# Fitting an antibody to the helices of an ANTAR domain protein

How does a binder cover a surface where greasy side chains lie among acids and bases? That is the problem posed by a mostly helical site on an ANTAR domain-containing protein from Methylobacteriaceae. Burying hydrocarbon is generally favorable, but burying a charge without a partner is costly.

Target: MRAEQADHDIFEMLLRRTITESVIKGLDHGISGATDLVARLRHYARRARQEQLSPQTLQVIASARRLLGDRPGTRLAS

Starting antibody Fv: VH: QVQLVQSGAEVKKPGASVKVSCKASGYTFTDYVMHWVRQAPGQGLEWMGYIYPGNGHTKYNEKFKGKATMTSDTSASTAYMELSSLRSDDTAVYYCARFRNDYGDLAYWGQGTTVTVSS VL: DIVMTQSPSTLSASVGDRVTITCKASQSISYEVAWYQQKPGKAPKLLISDVSTLASGVPSRFSGSGSGTEFTLTISSLQPDDFATYFCQQHRRLISTFGQGTKLEIK

This is the structural model for those sequences.
């Protein structure tokens, strides 16, 4: 495996794990914990093509957004 | 509680090498990258690179390729950073650090290891 | 390489002052900006993550803001405990670059 590919794989693996752990924590601790995660997930979704995120990571992002109730027009509480 | 405990201060002569250790506790060592950051006397922070103990993969700042070697011992939950062919401008405090929940902001820092290179 | 250019290098201020420290990035950064406080002989301490999110236990007089290439740390009413050196950091894709630091000194 080339060094650049290994860096990319580790980055995406850690991202997927962070998303998964944050969803569980957000659901356990309520909306305030979830609001920051939703904003971050929207960022990743917007940057997906530019960041060349894998289909697996895009699926994790999309699933996380659905679980947190993130839909177009949903207002983010702070 | 996440803790990073580093080895003690070192005094070395030019041309020698030094190996700094960083023992991790309070989390699964193989799950997170370990970063190394240096700070020369009176200077700023300088990122040196990282190791992922889960598979041994390393990423180096180009400035430190050939100078620094990062390794880990998963059975001891310990990361290592070795500096070779020491020069006086390698005198610095060396920190190990780990990211919080994200892979970006450094929430957990070792206490630092002072390496002094002098004749 | 994303270069973080921090200003000023040294800032003299009095207790009660409002101070602002700026970092400029050589490329646009979305959210991967953090701020650190460091006191002599100590490891850096995380103050701000994700441009503007206060780390646990950090007083509310600290705030972060910015977008694109310009990011700021503000202390709204300087306290004696705040005299220290401050660093910004970008950390996109696990690769870090720090600003050169701002030493905040008592006037």
């Amino acid at each position: 495996m080339r060094a650049e590919q290994a860096d990319h794989d580790i980055f995406e693996m850690l991202l997927r794990r962070t998303i998964t752990e944050s969803v569980i924590k957000g659901l356990d601790h309520g909306i305030s914990g979830a609001t920051d995660l939703v904003a971050r997930l929207r960022h990743y979704a917007r940057r997906a093509r530019q960041e060349q995120l894998s289909p697996q990571t895009l699926q994790v992002i999309a699933s996380a957004r659905r679980l947190l109730g993130d839909r177009p027009g949903t207002r983010l509480a702070s | 509680q996440v803790q990073l405990v580093q080895s003690g201060a070192e005094v070395k002569k030019p041309g020698a090498s030094v190996k700094v250790s960083c023992k991790a506790s309070g989390y699964t060592f193989t799950d997170y990258v370990m970063h190394w950051v240096r700070q020369a006397p009176g200077q700023g922070l300088e990122w040196m690179g990282y190791i992922y103990p889960g598979n041994g993969h390393t990423k180096y700042n180009e400035k430190f390729k050939g100078k620094a070697t990062m390794t880990s011992d998963t059975s001891a939950s310990t990361a290592y950073m070795e500096l070779s062919s020491l020069r006086s401008d390698d005198t610095a405090v060396y920190y190990c650090a780990r990211f919080r929940n994200d892979y970006g902001d450094l929430a957990y820092w070792g206490q630092g290891t002072t390496v002094t290179v002098s004749s | 390489d994303i270069v973080m250019t921090q200003s000023p290098s040294t800032l003299s201020a009095s207790v009660g002052d409002r101070v602002t420290i700026t970092c400029k990035a050589s490329q646009s950064i979305s959210y991967e900006v953090a701020w650190y406080q460091q006191k002599p002989g100590k490891a850096p301490k995380l103050l701000i993550s994700d441009v503007s999110t206060l780390a646990s236990g950090v007083p509310s007089r600290f705030s972060g803001s910015g977008s694109g290439t310009e990011f700021t740390l503000t202390i709204s009413s300087l306290q004696p405990d705040d005299f220290a050196t401050y660093f910004c950091q970008q950390h996109r894709r696990l690769i870090s670059t720090f600003g050169q630091g701002t030493k905040l000194e008592i006037k």

All structures and binding effects described here come from computer prediction, not from experiment. The prefixes H: and L: mark the binder's heavy and light chains, and unprefixed residues belong to the target. Numbering is sequential along each chain.

## H:D102N and L:Y31F

What comes of removing a charge from CDR-H3 and a hydroxyl from CDR-L1?

Result: The pair is predicted to boost binding, and both mutations are kept. H:Asp102 forms a salt bridge with Arg40, whereas H:Asn102 rests against Leu14. L:Phe31 retains the tyrosine's contacts with Arg40 and His43 and adds Tyr44. Added packing may outweigh the lost bridge, but neither mutation can be credited alone.

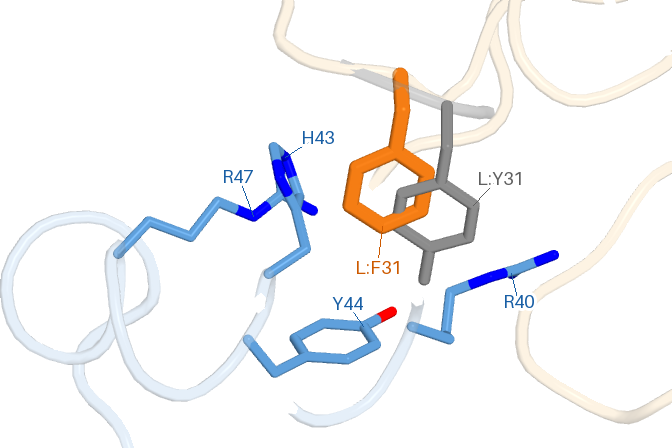
L:Y31F beside Arg40, His43, Tyr44 and Arg47, with the old side chain gray, the new one orange and target residues blue. Each close-up shows one of several predicted models, with close polar atoms joined by dashes; the text goes by what most predictions agree on, which may be fewer bonds.

## L:E32Y

Does an aromatic ring serve CDR-L1 better than an acid?

Result: Computed binding goes down. L:Glu32 has no steady partner, while L:Tyr32 touches Arg47 and hydrogen-bonds to Glu51. Other contacts appear too, but L:Phe31 loses Arg40 and Tyr44, and H:His57 loses Ala6. Accommodating the ring may cost more than it returns.

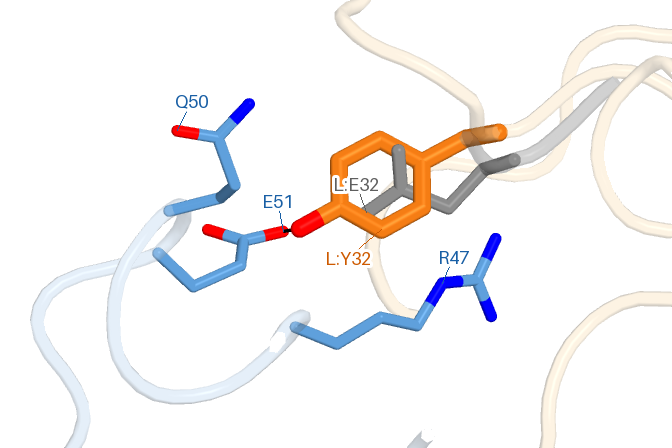
L:E32Y near Arg47, Gln50 and Glu51, with the old binder laid onto the new pose.

## H:N102H

What if an imidazole replaces the amide in CDR-H3?

Result: This mutant is predicted to bind more tightly and becomes the best design so far. H:His102 keeps the Leu14 contact, reaches Arg17 and hydrogen-bonds to Glu21, while H:Tyr50 gains a hydrogen bond to Asp7. A polar ring seems suited to this border between hydrophobic and charged surface.

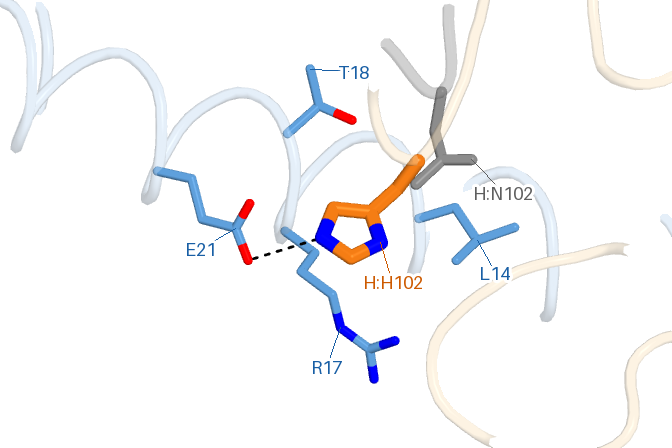
H:N102H with Leu14, Arg17, Thr18 and Glu21.

## H:V33P and H:Y52E

How do a proline in CDR-H1 and an acid in CDR-H2 fare?

Result: Computed binding goes down sharply. Beforehand, H:Val33 grazes Leu14 and H:Tyr52 lies against Ile10 and Met13. The mutant cannot be placed reliably, so its contacts are unknown. A charge facing hydrocarbon could be responsible, as could a loop distorted by proline.

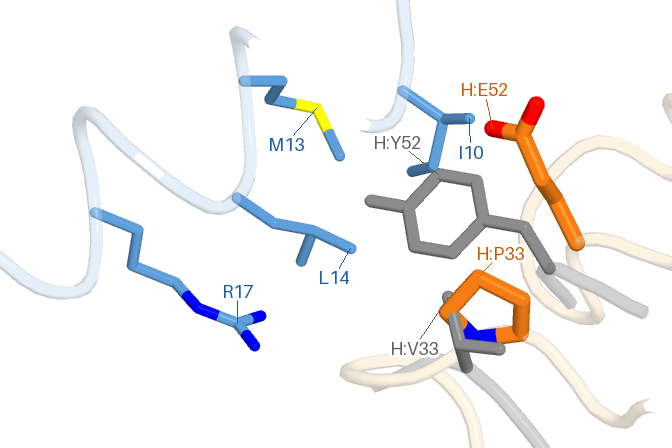
H:Y52E and H:V33P with Ile10, Met13, Leu14 and Arg17.

## H:Y52F

Does this CDR-H2 tyrosine need its hydroxyl?

Result: Predicted binding is about the same, and the tyrosine stays. Phenylalanine also covers Ile10 and Met13, suggesting that the ring does the main work.

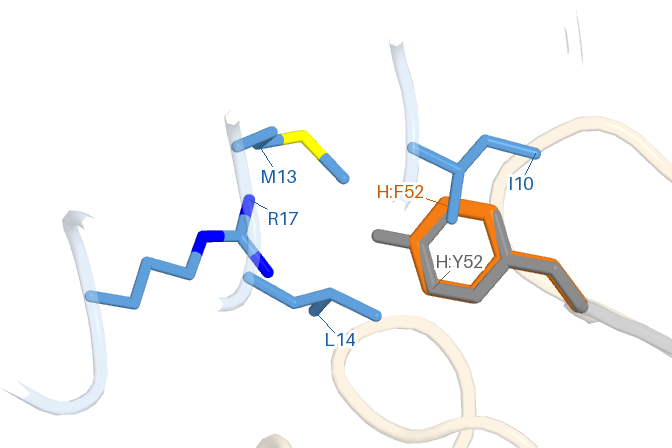
H:Y52F with Ile10, Met13, Leu14 and Arg17.

## L:S49R and L:R93K

What follows from adding a framework arginine and swapping one in CDR-L3 for lysine?

Result: Computed binding hardly moves, and neither mutation is kept. Unlike the serine, L:Arg49 engages the target, pairing with Asp36 but approaching the positive Arg40. L:Lys93 keeps Phe11 but loses arginine's bonds to His8 and Glu51. Gains and losses may cancel.

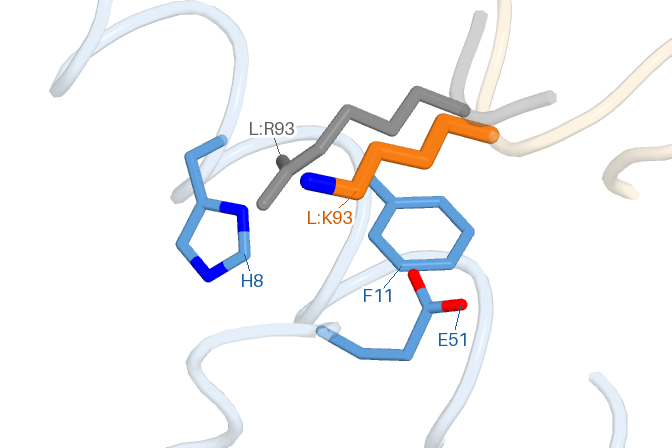
L:R93K with His8, Phe11 and Glu51.

## H:H102F and L:E32Y

How does a nonpolar ring in CDR-H3 combine with tyrosine in CDR-L1?

Result: The mutant is a poorer predicted binder. H:Phe102 touches Leu14 and Thr18 but gives up histidine's contacts with Arg17 and Glu21. L:Tyr32 leans on Arg47, which the glutamate only brushes. Since L:E32Y was unfavorable alone, the phenylalanine's share is unclear.

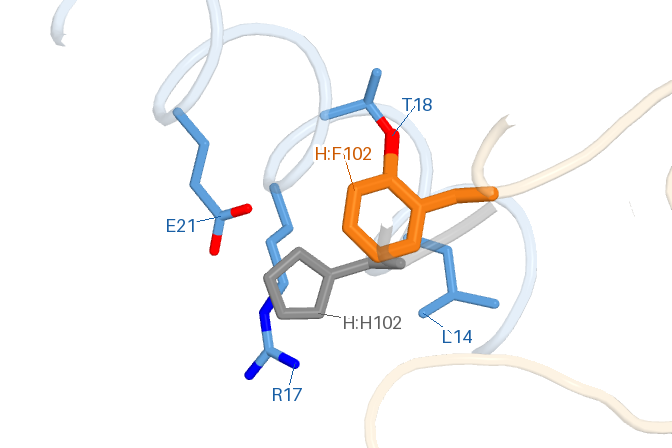
H:H102F with Leu14, Arg17, Thr18 and Glu21.

## H:H102Y

What does a phenol do in place of the imidazole?

Result: Predicted binding holds roughly level, so histidine remains. H:Tyr102 reproduces the contacts with Leu14, Arg17 and Glu21, including the hydrogen bond to Glu21. Either polar ring apparently fits.

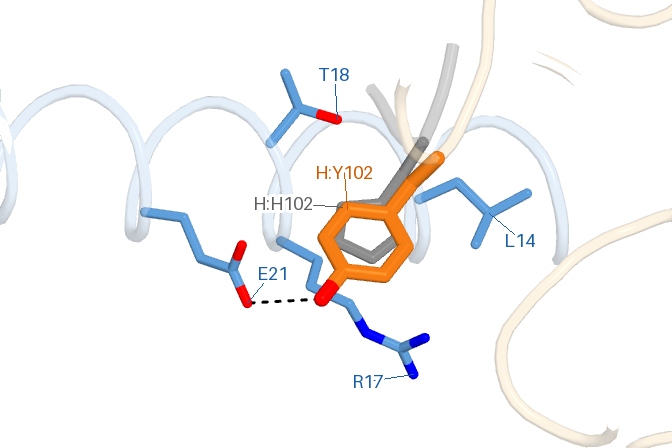
H:H102Y with Leu14, Arg17, Thr18 and Glu21.

## H:H102Y and L:S30L

What if a CDR-L1 leucine accompanies that tyrosine?

Result: There is little change in computed binding, and the pair is set aside. L:Ser30 touches His43, whereas L:Leu30 meets Arg47. H:Tyr102 keeps histidine's neighbors without the hydrogen bond to Glu21, hinting that this bond is dispensable.

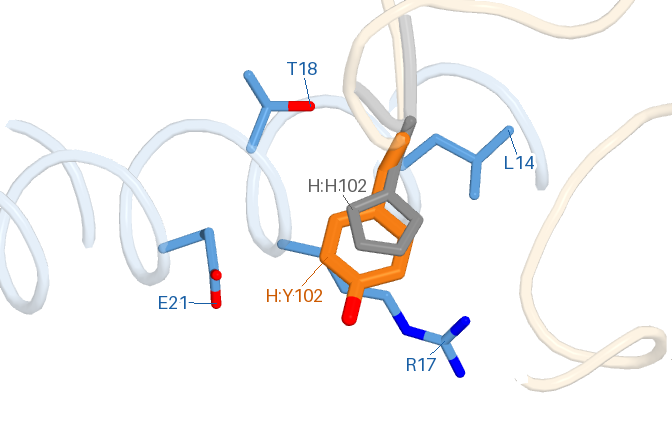
H:H102Y amid Leu14, Arg17, Thr18 and Glu21.

## H:H102W and L:E32Y

How does tryptophan in CDR-H3 pair with the CDR-L1 tyrosine?

Result: This mutant is predicted to bind far more weakly. It replaces the histidine lying against Leu14, Arg17 and Glu21 and the acid near Arg47, and no dependable binding arrangement emerges. The combined bulk may be excessive, though there are no contacts to confirm it.

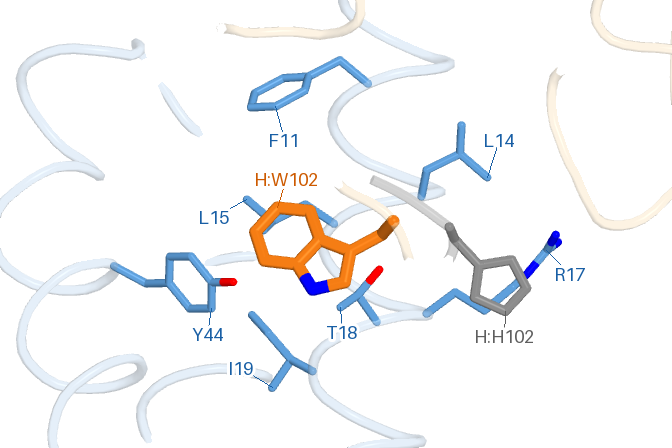
H:H102W near Phe11, Leu14, Leu15, Thr18 and Tyr44, with the mutant laid onto the earlier design's pose.

## H:Y52W and L:S49W

What do tryptophans bring to CDR-H2 and the light-chain framework?

Result: Together they are predicted to diminish binding. H:Trp52 keeps Ile10 and Met13 and adds Leu14, while L:Trp49 skims Arg40 where serine had no steady partner. These contacts do not explain the decline.

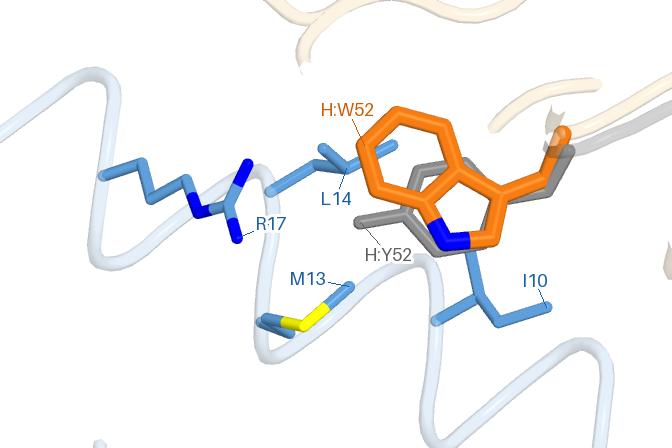
H:Y52W with Ile10, Met13, Leu14 and Arg17.

## H:V33Y and L:R92K

What happens with a larger residue in CDR-H1 and a different base in CDR-L3?

Result: The mutant is a much poorer predicted binder. H:Val33 sits at the edge of Leu14, and L:Arg92 pairs with Glu51 close to Arg47. Their replacements' contacts are unknown because the modelled complex is too uncertain. Crowding by the tyrosine is plausible, but the lysine may contribute.

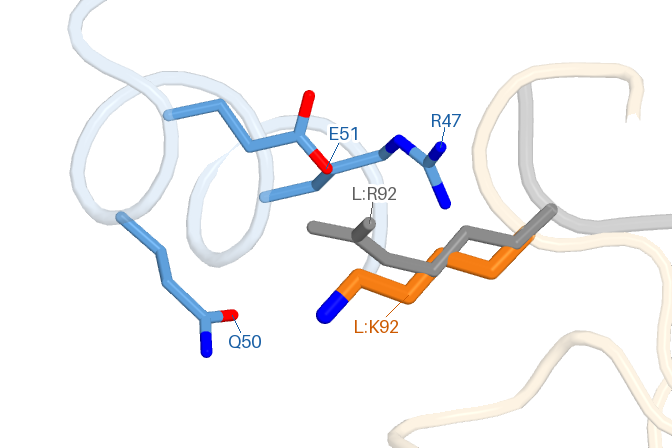
L:R92K with Arg47, Gln50 and Glu51.

## H:H57W and L:F31I

What is the effect of enlarging a CDR-H2 ring and removing one from CDR-L1?

Result: Computed binding goes down. H:Trp57 adds Ala3 to the Ala6 and Ile10 contacts but lacks histidine's hydrogen bond to Asp7, and H:Lys59 loses its salt bridge to that acid. L:Ile31 keeps His43 and picks up Arg40. Depriving Asp7 of partners is a possible cause.

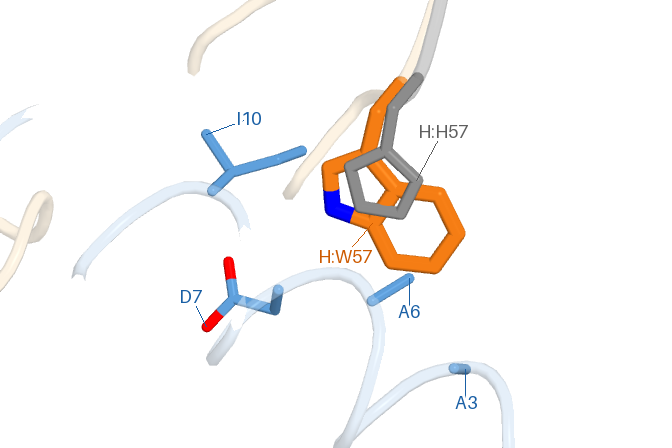
H:H57W with Ala3, Ala6, Asp7 and Ile10.

## L:R93L

Can leucine stand in for this CDR-L3 arginine?

Result: The mutant is predicted to bind more weakly. Leucine still touches Phe11, but the hydrogen bonds to His8 and the Glu51 backbone disappear, along with the Glu51 salt bridge. Lysine lost these too without a net penalty, so its charge or the accompanying L:S49R may have compensated.

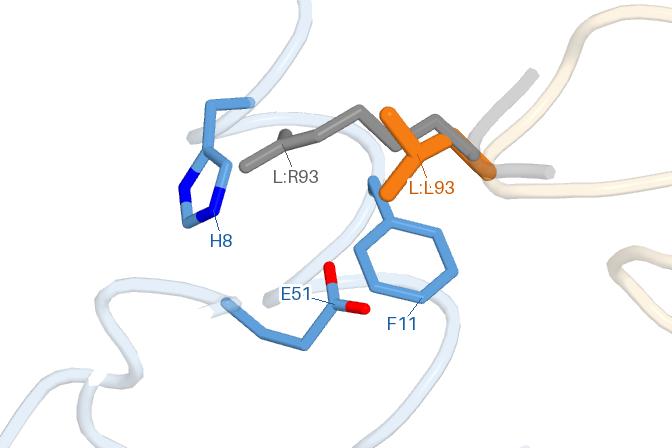
L:R93L with His8, Phe11 and Glu51.

## H:D31A and H:H102W

How does the CDR-H3 tryptophan fare alongside an alanine in CDR-H1?

Result: The combination is predicted to diminish binding. H:Asp31 makes a backbone hydrogen bond to Arg17, while alanine only brushes Arg17 and Leu14. H:Trp102 leaves histidine's partners for Leu15, Thr18, Leu37, Arg40 and Tyr44. The new packing may not repay the loosened hold on Arg17.

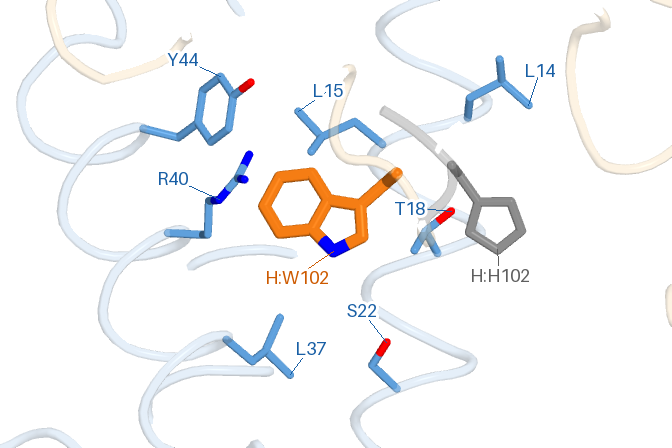
H:H102W near Leu15, Thr18, Leu37, Arg40 and Tyr44, with the old binder laid onto the new pose.

## H:N101Q and H:D105P

What do a longer amide and a proline do in CDR-H3?

Result: Computed binding goes up, and both mutations are carried forward. H:Gln101 keeps asparagine's Thr18 contact and adds hydrogen bonds to Glu21 and Ser22. H:His102 releases Glu21, while H:Tyr103 gains Leu14 and a backbone hydrogen bond to Thr18. Neither H:Asp105 nor H:Pro105 steadily touches the target, but proline may shape the loop, so the credit cannot be divided.

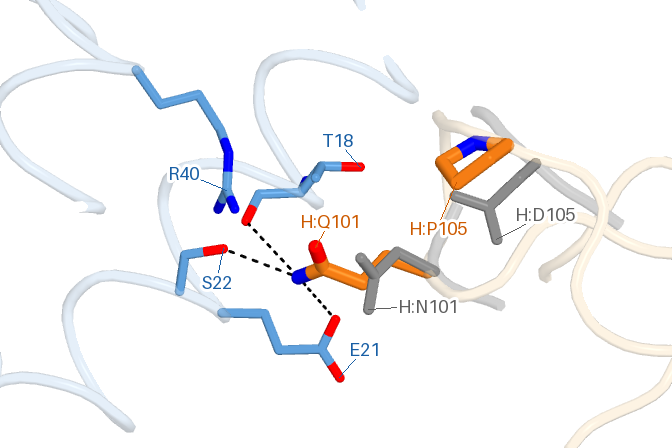
H:N101Q and H:D105P with Thr18, Glu21, Ser22 and Arg40.

## H:Q101R and L:E32D

What about a positive charge in CDR-H3 and a shorter acid in CDR-L1?

Result: This is a poorer predicted binder than the best design so far. H:Arg101 still touches Thr18 but loses the bonds to Glu21 and Ser22 and approaches the positive Lys25. L:Asp32 preserves glutamate's salt bridge to Arg47, making the arginine the likelier cause, though it is not tested alone.

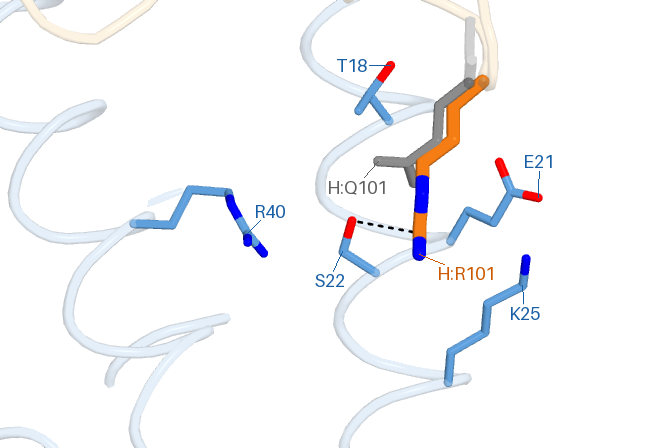
H:Q101R with Thr18, Glu21, Ser22, Lys25 and Arg40.

## The overall best design

The best design carries H:N101Q, H:D102H (by way of asparagine), H:D105P and L:Y31F. It is predicted to bind far more tightly than the starting antibody, with moderate confidence in the modelled interface.

Final sequence: VH: QVQLVQSGAEVKKPGASVKVSCKASGYTFTDYVMHWVRQAPGQGLEWMGYIYPGNGHTKYNEKFKGKATMTSDTSASTAYMELSSLRSDDTAVYYCARFRQHYGPLAYWGQGTTVTVSS VL: DIVMTQSPSTLSASVGDRVTITCKASQSISFEVAWYQQKPGKAPKLLISDVSTLASGVPSRFSGSGSGTEFTLTISSLQPDDFATYFCQQHRRLISTFGQGTKLEIK

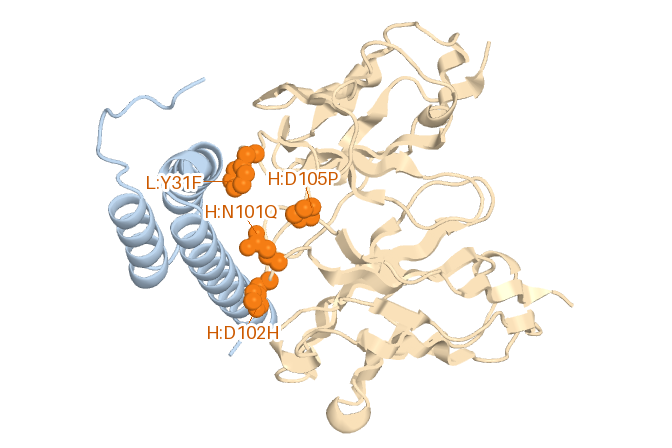
The final complex, with the target pale blue, the binder pale orange and side chains that differ from the start as orange spheres.

## What this target wants

The predictions favor rings and aliphatic side chains over the target's hydrophobic stripe. H:Tyr52 covers Ile10 and Met13, where phenylalanine does about as well. H:Tyr103 and L:Leu94 share Phe11 and Leu14, with H:Val33 alongside. On another helix, L:Phe31 lies against Arg40, His43 and Tyr44.

Around the stripe, they favor matched polar partners: a neutral amide at H:101 that reaches Glu21 and Ser22, and histidine or tyrosine at H:102. H:Tyr50, H:His57 and H:Lys59 surround Asp7, and the H:Asp31 backbone holds Arg17. L:Arg92 and L:Arg93 pair with Glu51, while L:Glu32 and L:Asp50 answer Arg47 and Arg40.

The predictions argue directly against tyrosine at L:32 and leucine at L:93. Paired mutations also cast doubt on tryptophan at H:52, H:57 or H:102, an acid at H:52, proline or tyrosine at H:33, and arginine at H:101. Overall, they favor covering the hydrophobic surface without extra bulk while keeping partners for the charges around it.